Target, a GyrI-like domain-containing protein from Clostridia: MKTFIEELPAQPVVYMRRTGPYGEENRALMQAMKAWLHDRGLWCAGGVLYAVARDDPAVTPPKKCRYDVCYVARSELADVAVRRGTLPAGRYLVCEIAHTAAAVGQFWGQVGTAAAAVGEQLDGSRPILERYPIALVEEGRCQFCLPVFARGTGDRG

Starting design, an 86-residue minibinder: DEAVEEIKEILSDPKKAKKFLKDMQKAGASGNVQLQLMLRLGLVKEPKLADELYKKIKEAFPPEVFEGFKNFFEDEKEELKEAKKR

Here is the predicted structure of the unmutated complex.
């Protein structure tokens, strides 16, 4: 599993939201966003999607769980099908895995210890981001961006 | 606008509406997502149409499935209210 630290800037996005139990409907929402992007000529190698589980299913009733599929907007992009928002800036541990249901599920099962394994501390106040750079998705891979606490300096050296 | 007129046509005929909602139920996850996106489209373009579709969904789906649509609909109305302030 390839891992690295990335400082993400604040990113303007358009997104679709779904409310209900996490599962097959989340995949269906991703497909709906992909179709919307294709129809507009926005499915291209420079494009980046994110999926964000807004609620913790351990403490949120399944019917109230919210899932956002976001596309990073580089200019004004307005449409009735999408909401407009911003993914906040922050420091992340990026973990790159195979883009399969099995690998994603397996990663969620180990996510609680993934940051500590590389000397980072998971920041539970921010959501974990699933990141889908279109070029990477076409290679059969995807990424998890784990929020980690900021370091006050660039290095001790 | 063309998608809004499609919704109107489906809802204007009780037989078309019933068949459409049965097809969405059979489609499972993708049907549920499509109905949610149609609700948003209605809310943005023609709120009365969205309310009509919402009522038909309530009639067609089991209460436990419908609760997800209810929570979505309420959240979308709030988002659109906040978006108008921007």
């Amino acid at each position: 599993m390839k891992t690295f630290i990335e400082e993400l800037p604040a990113q303007p996005v358009v997104y679709m939201r779904r409310t209900g139990p996490y599962g097959e409907e989340n995949r269906a929402l991703m497909q709906a966003m992909k179709a919307w992007l294709h129809d507009r000529g926005l499915w291209c190698a420079g494009g980046v999607l994110y999926a964000v589980a807004r609620d913790d299913p351990a403490v949120t009733p399944p019917k109230k769980c919210r899932y956002d599929v976001c596309y990073v907007a580089r200019s004004e992009l307005a449409d009735v099908a999408v909401r407009r928002g911003t993914l906040p800036a922050g420091r992340y541990l990026v973990c790159e895995i195979a883009h399969t249901a099995a690998a994603v599920g397996q990663f969620w099962g180990q996510v609680g210890t993934a940051a500590a394994a590389v000397g980072e501390q998971l920041d539970g106040s921010r959501p974990i981001l699933e990141r889908y750079p279109i070029a990477l998705v076409e290679e059969g891979r995807c990424q998890f961006c784990l929020p980690v606490f900021a370091r006050g300096t660039g290095d001790r050296g | 606008d063309e998608a809004v007129e499609e919704i109107k046509e489906i809802l204007s005929d009780p037989k078309k509406a019933k068949k459409f909602l049965k097809d969405m139920q059979k489609a499972g996850a993708s049907g549920n997502v499509q109905l949610q996106l149609m609700l948003r489209l209605g809310l943005v373009k023609e709120p009365k149409l969205a309310d009509e579709l919402y009522k038909k969904i309530k009639e067609a789906f089991p209460p436990e499935v419908f609760e997800g649509f209810k929570n979505f609909f309420e959240d979308e109305k709030e988002e659109l209210k906040e978006a108008k302030k921007r």

The site on the target ran from a helix carrying E24, E25, A28 and L29, across a strand and loop spanning M16 to P21, to a basic loop at K63 and K64 and the stretch from V80 to R83. The starting binder met it with two helices. Helix 3 lay against the target's helix, M16, T19 and the V80 region, while helix 5 offered mostly acidic side chains to the target's R17, K63 and R83. All structures and outcomes here were computed rather than measured, so real binding may differ.

The first step was N71D, and for this variant predicted binding to the target deteriorated. In the starting design, N71 on binder helix 5 hydrogen-bonded to the backbone of target K63. Aspartate lacks the amide that lets asparagine donate a hydrogen bond, which may have been the problem, but the variant could not be placed reliably enough to check. The starting design remained the running best.

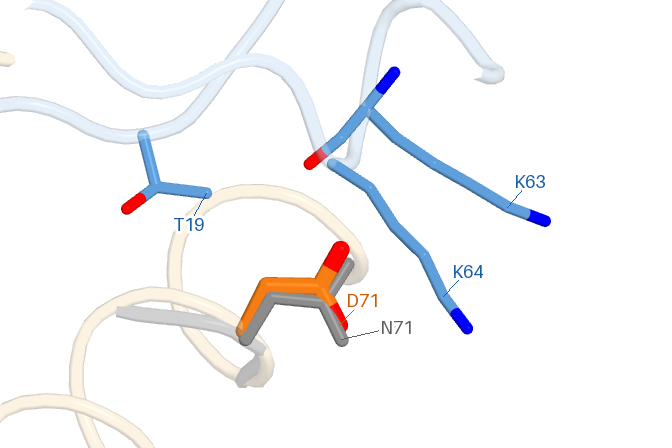
N71D overlaid on the earlier pose near target T19, K63 and K64, with the old side chain gray, the new one orange and target residues blue. Dashes in these pictures mark polar contacts in a single prediction; the text follows the consensus of the predictions, so the two can differ.

Bearing the A29M and S30R substitutions, the binder was predicted to bind less strongly. Both sit on helix 3, where A29 had rested against target E24 and E25 and S30 had only grazed target A28. No dependable arrangement of the complex emerged. Two long side chains may have crowded a close approach between helices, though neither can be blamed individually.

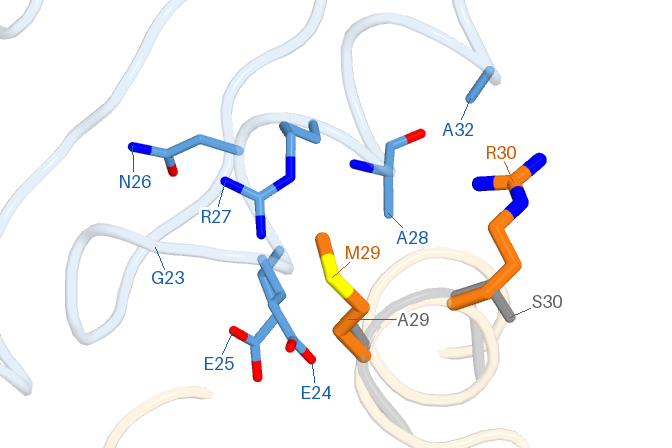
A29M and S30R overlaid on the earlier pose, beside target G23 through A28 and A32.

R40A and G68A, made together, were expected to weaken the complex. R40 on binder helix 3 had hydrogen-bonded to the backbone of target V80 and V82 and lain against target R83, despite their shared charge. G68 on helix 5 had only brushed target T19 and K63. Alanine cannot make arginine's side-chain hydrogen bonds, a plausible cost, but the variant's placement was uncertain and the two effects cannot be separated.

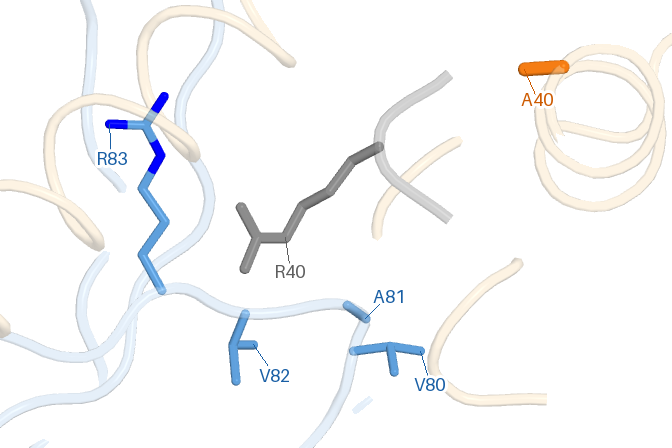
R40A overlaid on the earlier pose, with target V80, A81, V82 and R83.

The next step paired G42A with K55E, and it seemed to enhance predicted affinity greatly. Neither position, on binder helices 3 and 4 respectively, kept up a contact with the target before or after. Elsewhere, binder N32 settled against target E25 and binder F72 against target R18 and T19, while the salt bridge from binder E67 to target K63 was lost. Alanine favors a helix more than glycine does, so a steadier fold is one possibility, but the contacts do not explain the gain or assign it to either substitution. Both were carried forward in the new running best.

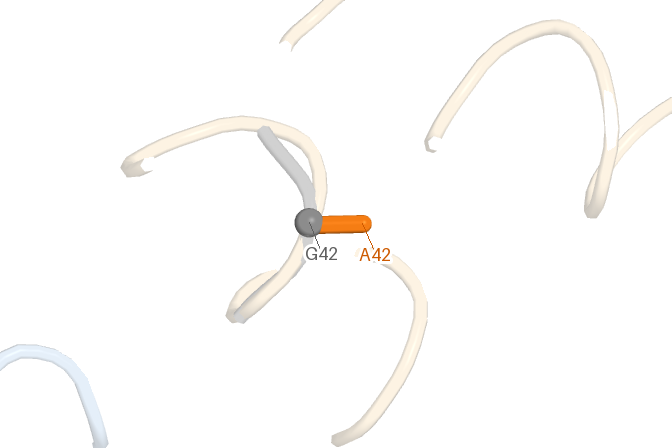
G42A on the binder, with no target residue near enough to be drawn.

With E76N added, binding was expected to be far poorer. E76 on binder helix 5 had formed a salt bridge with target R83, whereas the shorter, neutral asparagine found no lasting partner. The binder shifted, its Q36 and F72 came away from target R18, and its N32 lost packing against target E25. That suggests the charge pair helped to position the wider interface.

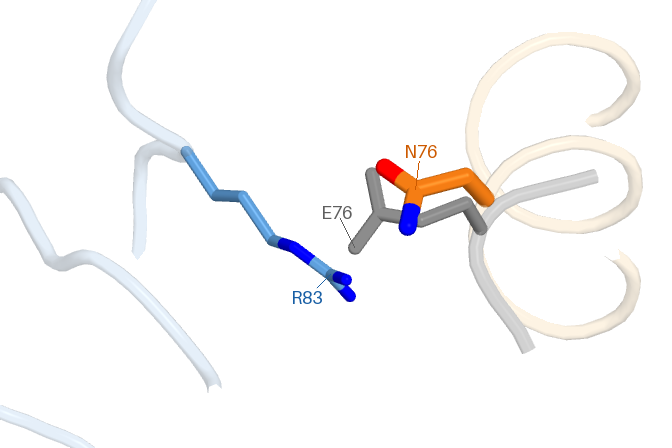
E76N beside target R83.

For the G68I variant, modelled binding improved. Where glycine had scarcely reached the target, isoleucine extended from helix 5 to lie against target P21 and K63. A proline ring and the hydrocarbon stem of a lysine both suit a nonpolar neighbor, so it probably filled an unused space. Binder E64 gained a backbone hydrogen bond to target K63, binder E67 recovered its salt bridge to that lysine, and binder N71 met target K64. In exchange, three contacts went: binder R40 with target V82, binder F72 with target R18, and the salt bridge of binder D75 with target R17. G68I joined the running best.

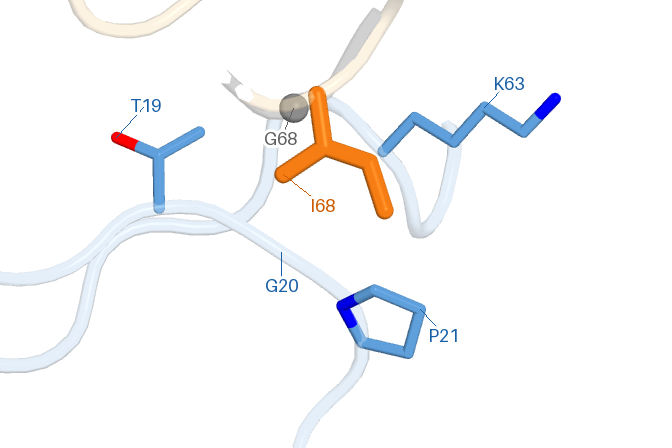
G68I with target T19, G20, P21 and K63.

Carrying E67D, the binder was predicted to bind with about the same strength. The shorter acid on helix 5 kept the salt bridge to target K63 but no longer lay against that residue. Charge therefore appeared to matter more here than the extra packing. The running best kept E67.

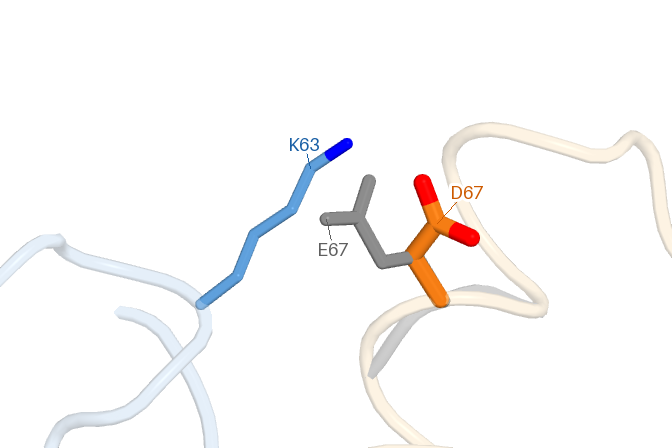
E67D beside target K63.

N32H was expected to leave the complex about as stable as before. N32 on binder helix 3 had both hydrogen-bonded to and rested on target E25, which histidine only skimmed. Binder R40 also lost its hydrogen bond to the backbone of target V80. Those losses apparently cost little, for reasons the contacts do not reveal, and the substitution was not kept.

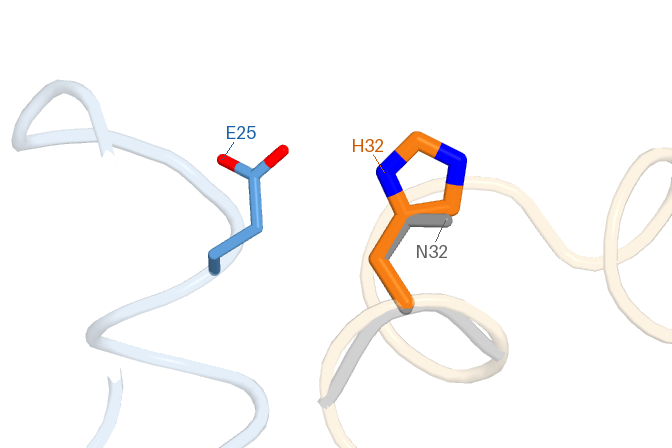
N32H beside target E25.

N32D combined with N71D seemed to diminish predicted affinity. Binder D32 formed a salt bridge with target R18, but sat close to the negative charge of target E25, to which asparagine had hydrogen-bonded. Binder D71 traded the hydrogen bond to the backbone of target K63 for packing and a salt bridge with that residue. Meanwhile, the same lysine lost its hydrogen bond with binder E64 and its packing with binder E67 and I68. The new charge pairs apparently did not repay the repulsion and disruption, in keeping with the earlier result for N71D alone.

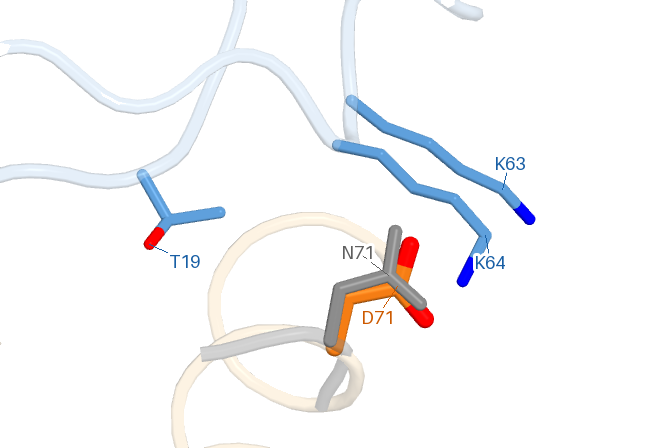
N71D with target T19, K63 and K64.

When N32W and I68Y were made, computed binding was far poorer. The smaller originals had fitted against target E25 and against target P21 and K63, respectively. With two large aromatic side chains in their place, the binder had no trustworthy position on the target. Overfilling is a reasonable guess, though it could have happened at either spot.

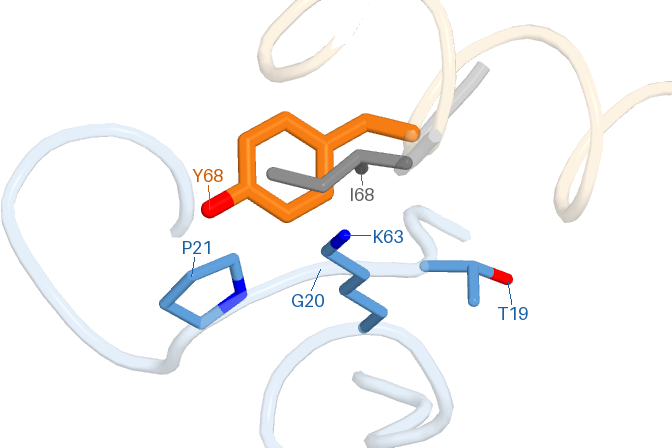
I68Y with target T19, G20, P21 and K63.

For the variant with R40E and I68V, predicted binding deteriorated sharply. The binder sat differently altogether: its residue 40 left target V80 and R83 to hover by target Y22, G23 and E24, and its residue 68 moved from target P21 and K63 to target A58. An acid at position 40 might look like a natural partner for target R83, but that pair did not form. Charge reversal, the smaller side chain at 68, or both could have been responsible.

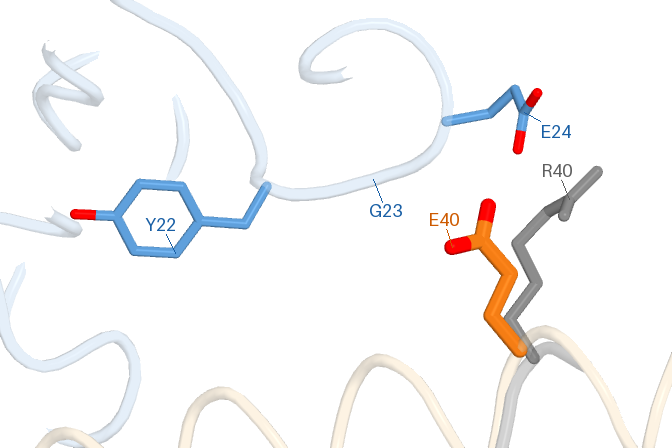
R40E near target Y22, G23 and E24, with the earlier binder overlaid on the variant's pose.

Bearing V33M and Q36Y, the binder was predicted to bind far less strongly. On its helix 3, V33 had nestled among target E25, A28 and L29, while Q36 had lain along target R18 and hydrogen-bonded to the backbone of target T19. The variant gave no reliable complex. Both replacements are bulkier, and tyrosine cannot reproduce the geometry of glutamine's amide, so either may have spoiled a close fit.

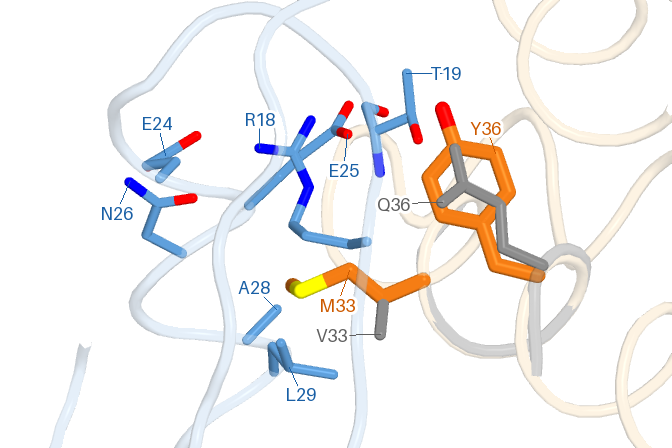
V33M and Q36Y overlaid on the earlier pose, with target R18, T19, E24, E25, N26, A28 and L29.

A29R was expected to weaken the complex greatly. Like alanine, the arginine on helix 3 lay against target E24 and E25, but it formed no salt bridge with either, and binder N32 lost its hydrogen bond to target E25. That loss alone hardly explains so large a drop, since N32H had given up the same bond at little cost. The arginine's length may have been hard to accommodate, however inviting the nearby acids looked.

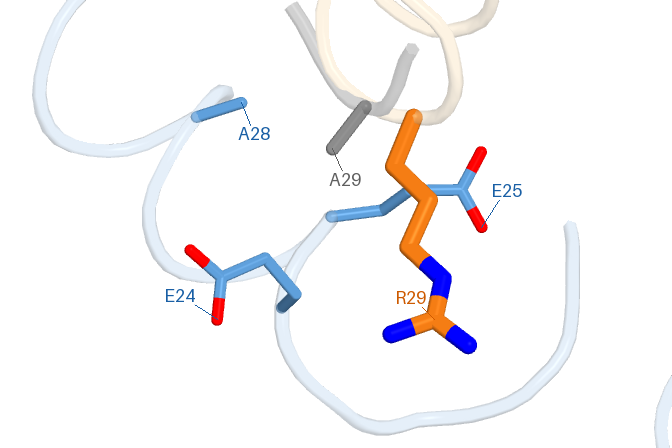
A29R with target E24, E25 and A28.

At the same position, A29P seemed to leave predicted affinity intact. Proline kept the packing against target E24 and E25. It often disrupts helices but can be tolerated near their beginnings, and it is compact. Together with the arginine result and the earlier pair containing methionine, this suggests that position 29 suited a small side chain. Alanine stayed in the running best.

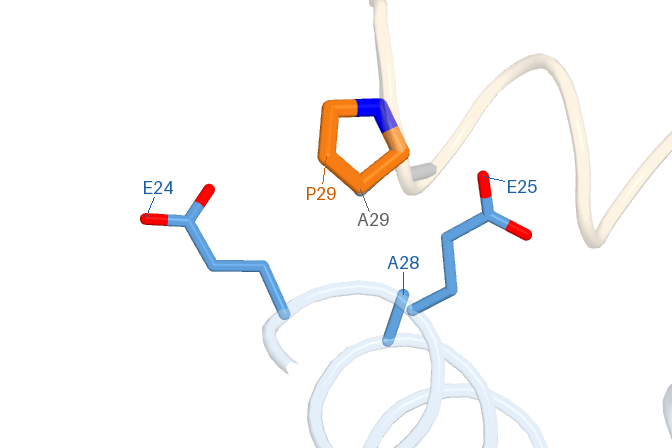
A29P with target E24, E25 and A28.

With R40K and N71K introduced, binding was expected to be much poorer. Binder R40 had hydrogen-bonded to the backbone of target V80, and binder N71 to that of target K63. Neither lysine held a contact, and the binder adopted another pose. Lysine keeps arginine's charge without its flat, multiply donating head, and at position 71 it would bring positive charge toward target K63 and K64. Either could have disfavored the original arrangement.

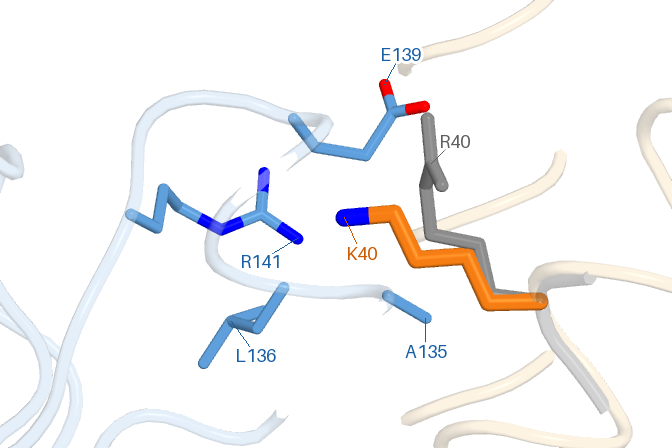
R40K near target A135, L136, E139 and R141, with the earlier binder overlaid on the variant's pose.

For the F72W variant, modelled binding deteriorated markedly. Phenylalanine on helix 5 had touched target T19. Tryptophan kept that contact, reached target R18 and hydrogen-bonded to the backbone of target R17, while binder R40 gained contacts along target V80 to V82. However, binder Q36 lost its hold on target R18 and T19, and binder L37 left target M16. The larger ring seems to have won its contacts at the expense of more valuable ones on helix 3.

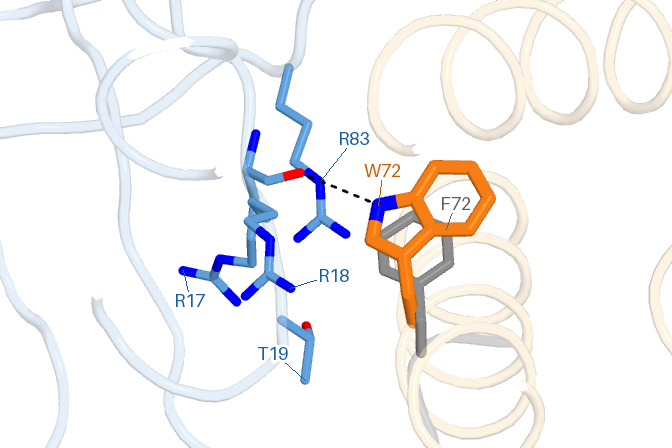
F72W with target R17, R18, T19 and R83.

Carrying Q36M as its only new substitution, the binder was predicted to bind much less strongly, and it could not be placed with any assurance. Methionine is similar to glutamine in size and might still have lain along target R18, but it has no amide to offer the backbone of target T19. This points to that hydrogen bond as an important anchor, which also fits the F72W result.

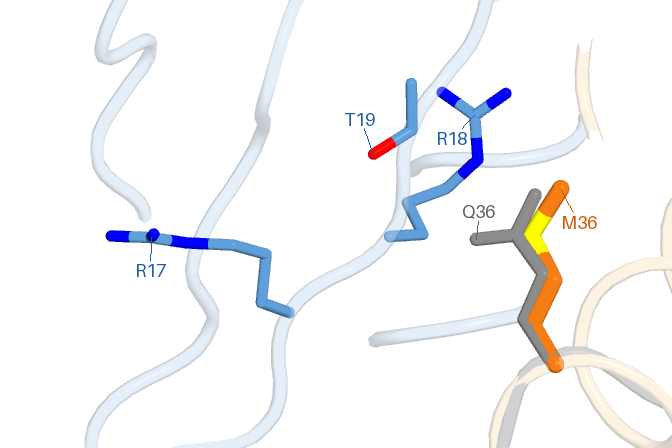
Q36M overlaid on the earlier pose, with target R17, R18 and T19.

R40W together with N71W was expected to weaken the complex severely. Binder W40 spread over target V80 through R83, and binder W71 lay against target T19 and K64, but both positions lost their hydrogen bonds to the target backbone. Binder V44 also left target V80, and target K63 lost its hydrogen bond with binder E64 and its packing with binder E67. For this pair, broad aromatic contact appeared a poor replacement for well-placed polar groups.

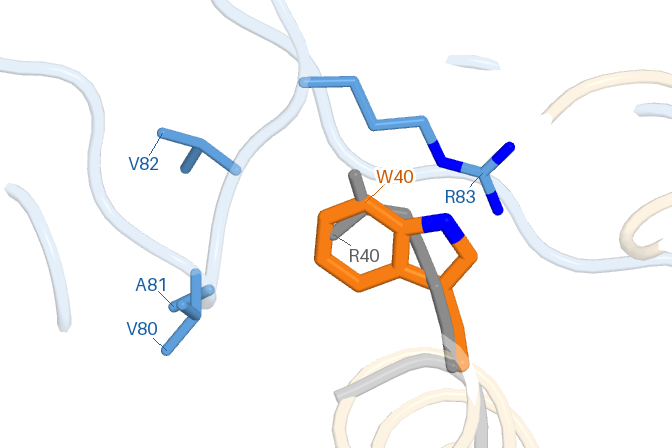
R40W with target V80, A81, V82 and R83.

The best design overall carried G42A, K55E and G68I. It was predicted to bind far better than the start, and its interface was modelled with confidence.

Final design: DEAVEEIKEILSDPKKAKKFLKDMQKAGASGNVQLQLMLRLALVKEPKLADELYEKIKEAFPPEVFEIFKNFFEDEKEELKEAKKR

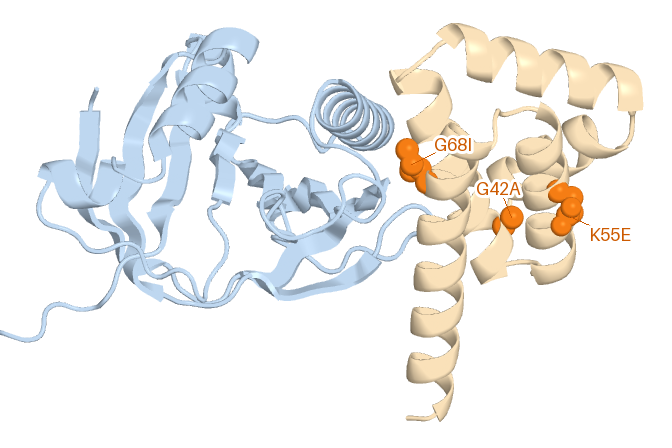
The whole final complex, with the target pale blue, the binder pale orange and the side chains changed by G42A, K55E and G68I as orange spheres.

Against this target, the predictions favored a binder that hydrogen-bonds to exposed backbone and fills gaps with moderately sized side chains. On binder helix 3, that meant glutamine at 36 for target T19 and a compact residue at 29 against target E24 and E25. Arginine at 40 also looked worth keeping, though it was only ever replaced alongside another substitution. Binder V33, L37, L41 and V44 supplied nonpolar packing but were not tested individually, and position 32 tolerated histidine as well as asparagine.

On binder helix 5, the predictions favored glutamate at 76 for target R83, isoleucine at 68 against target P21 and K63, and phenylalanine at 72 against target T19. Target K63 was further served by asparagine at binder position 71 and either acid at 67. Away from the interface, the binder's A42 and E55 were favored as a pair. The changes to avoid, on these predictions, were arginine at 29, tryptophan at 72, loss of the charge at 76, and giving up the amide at 36 or 71, even where the replacement offered extra packing or a new salt bridge.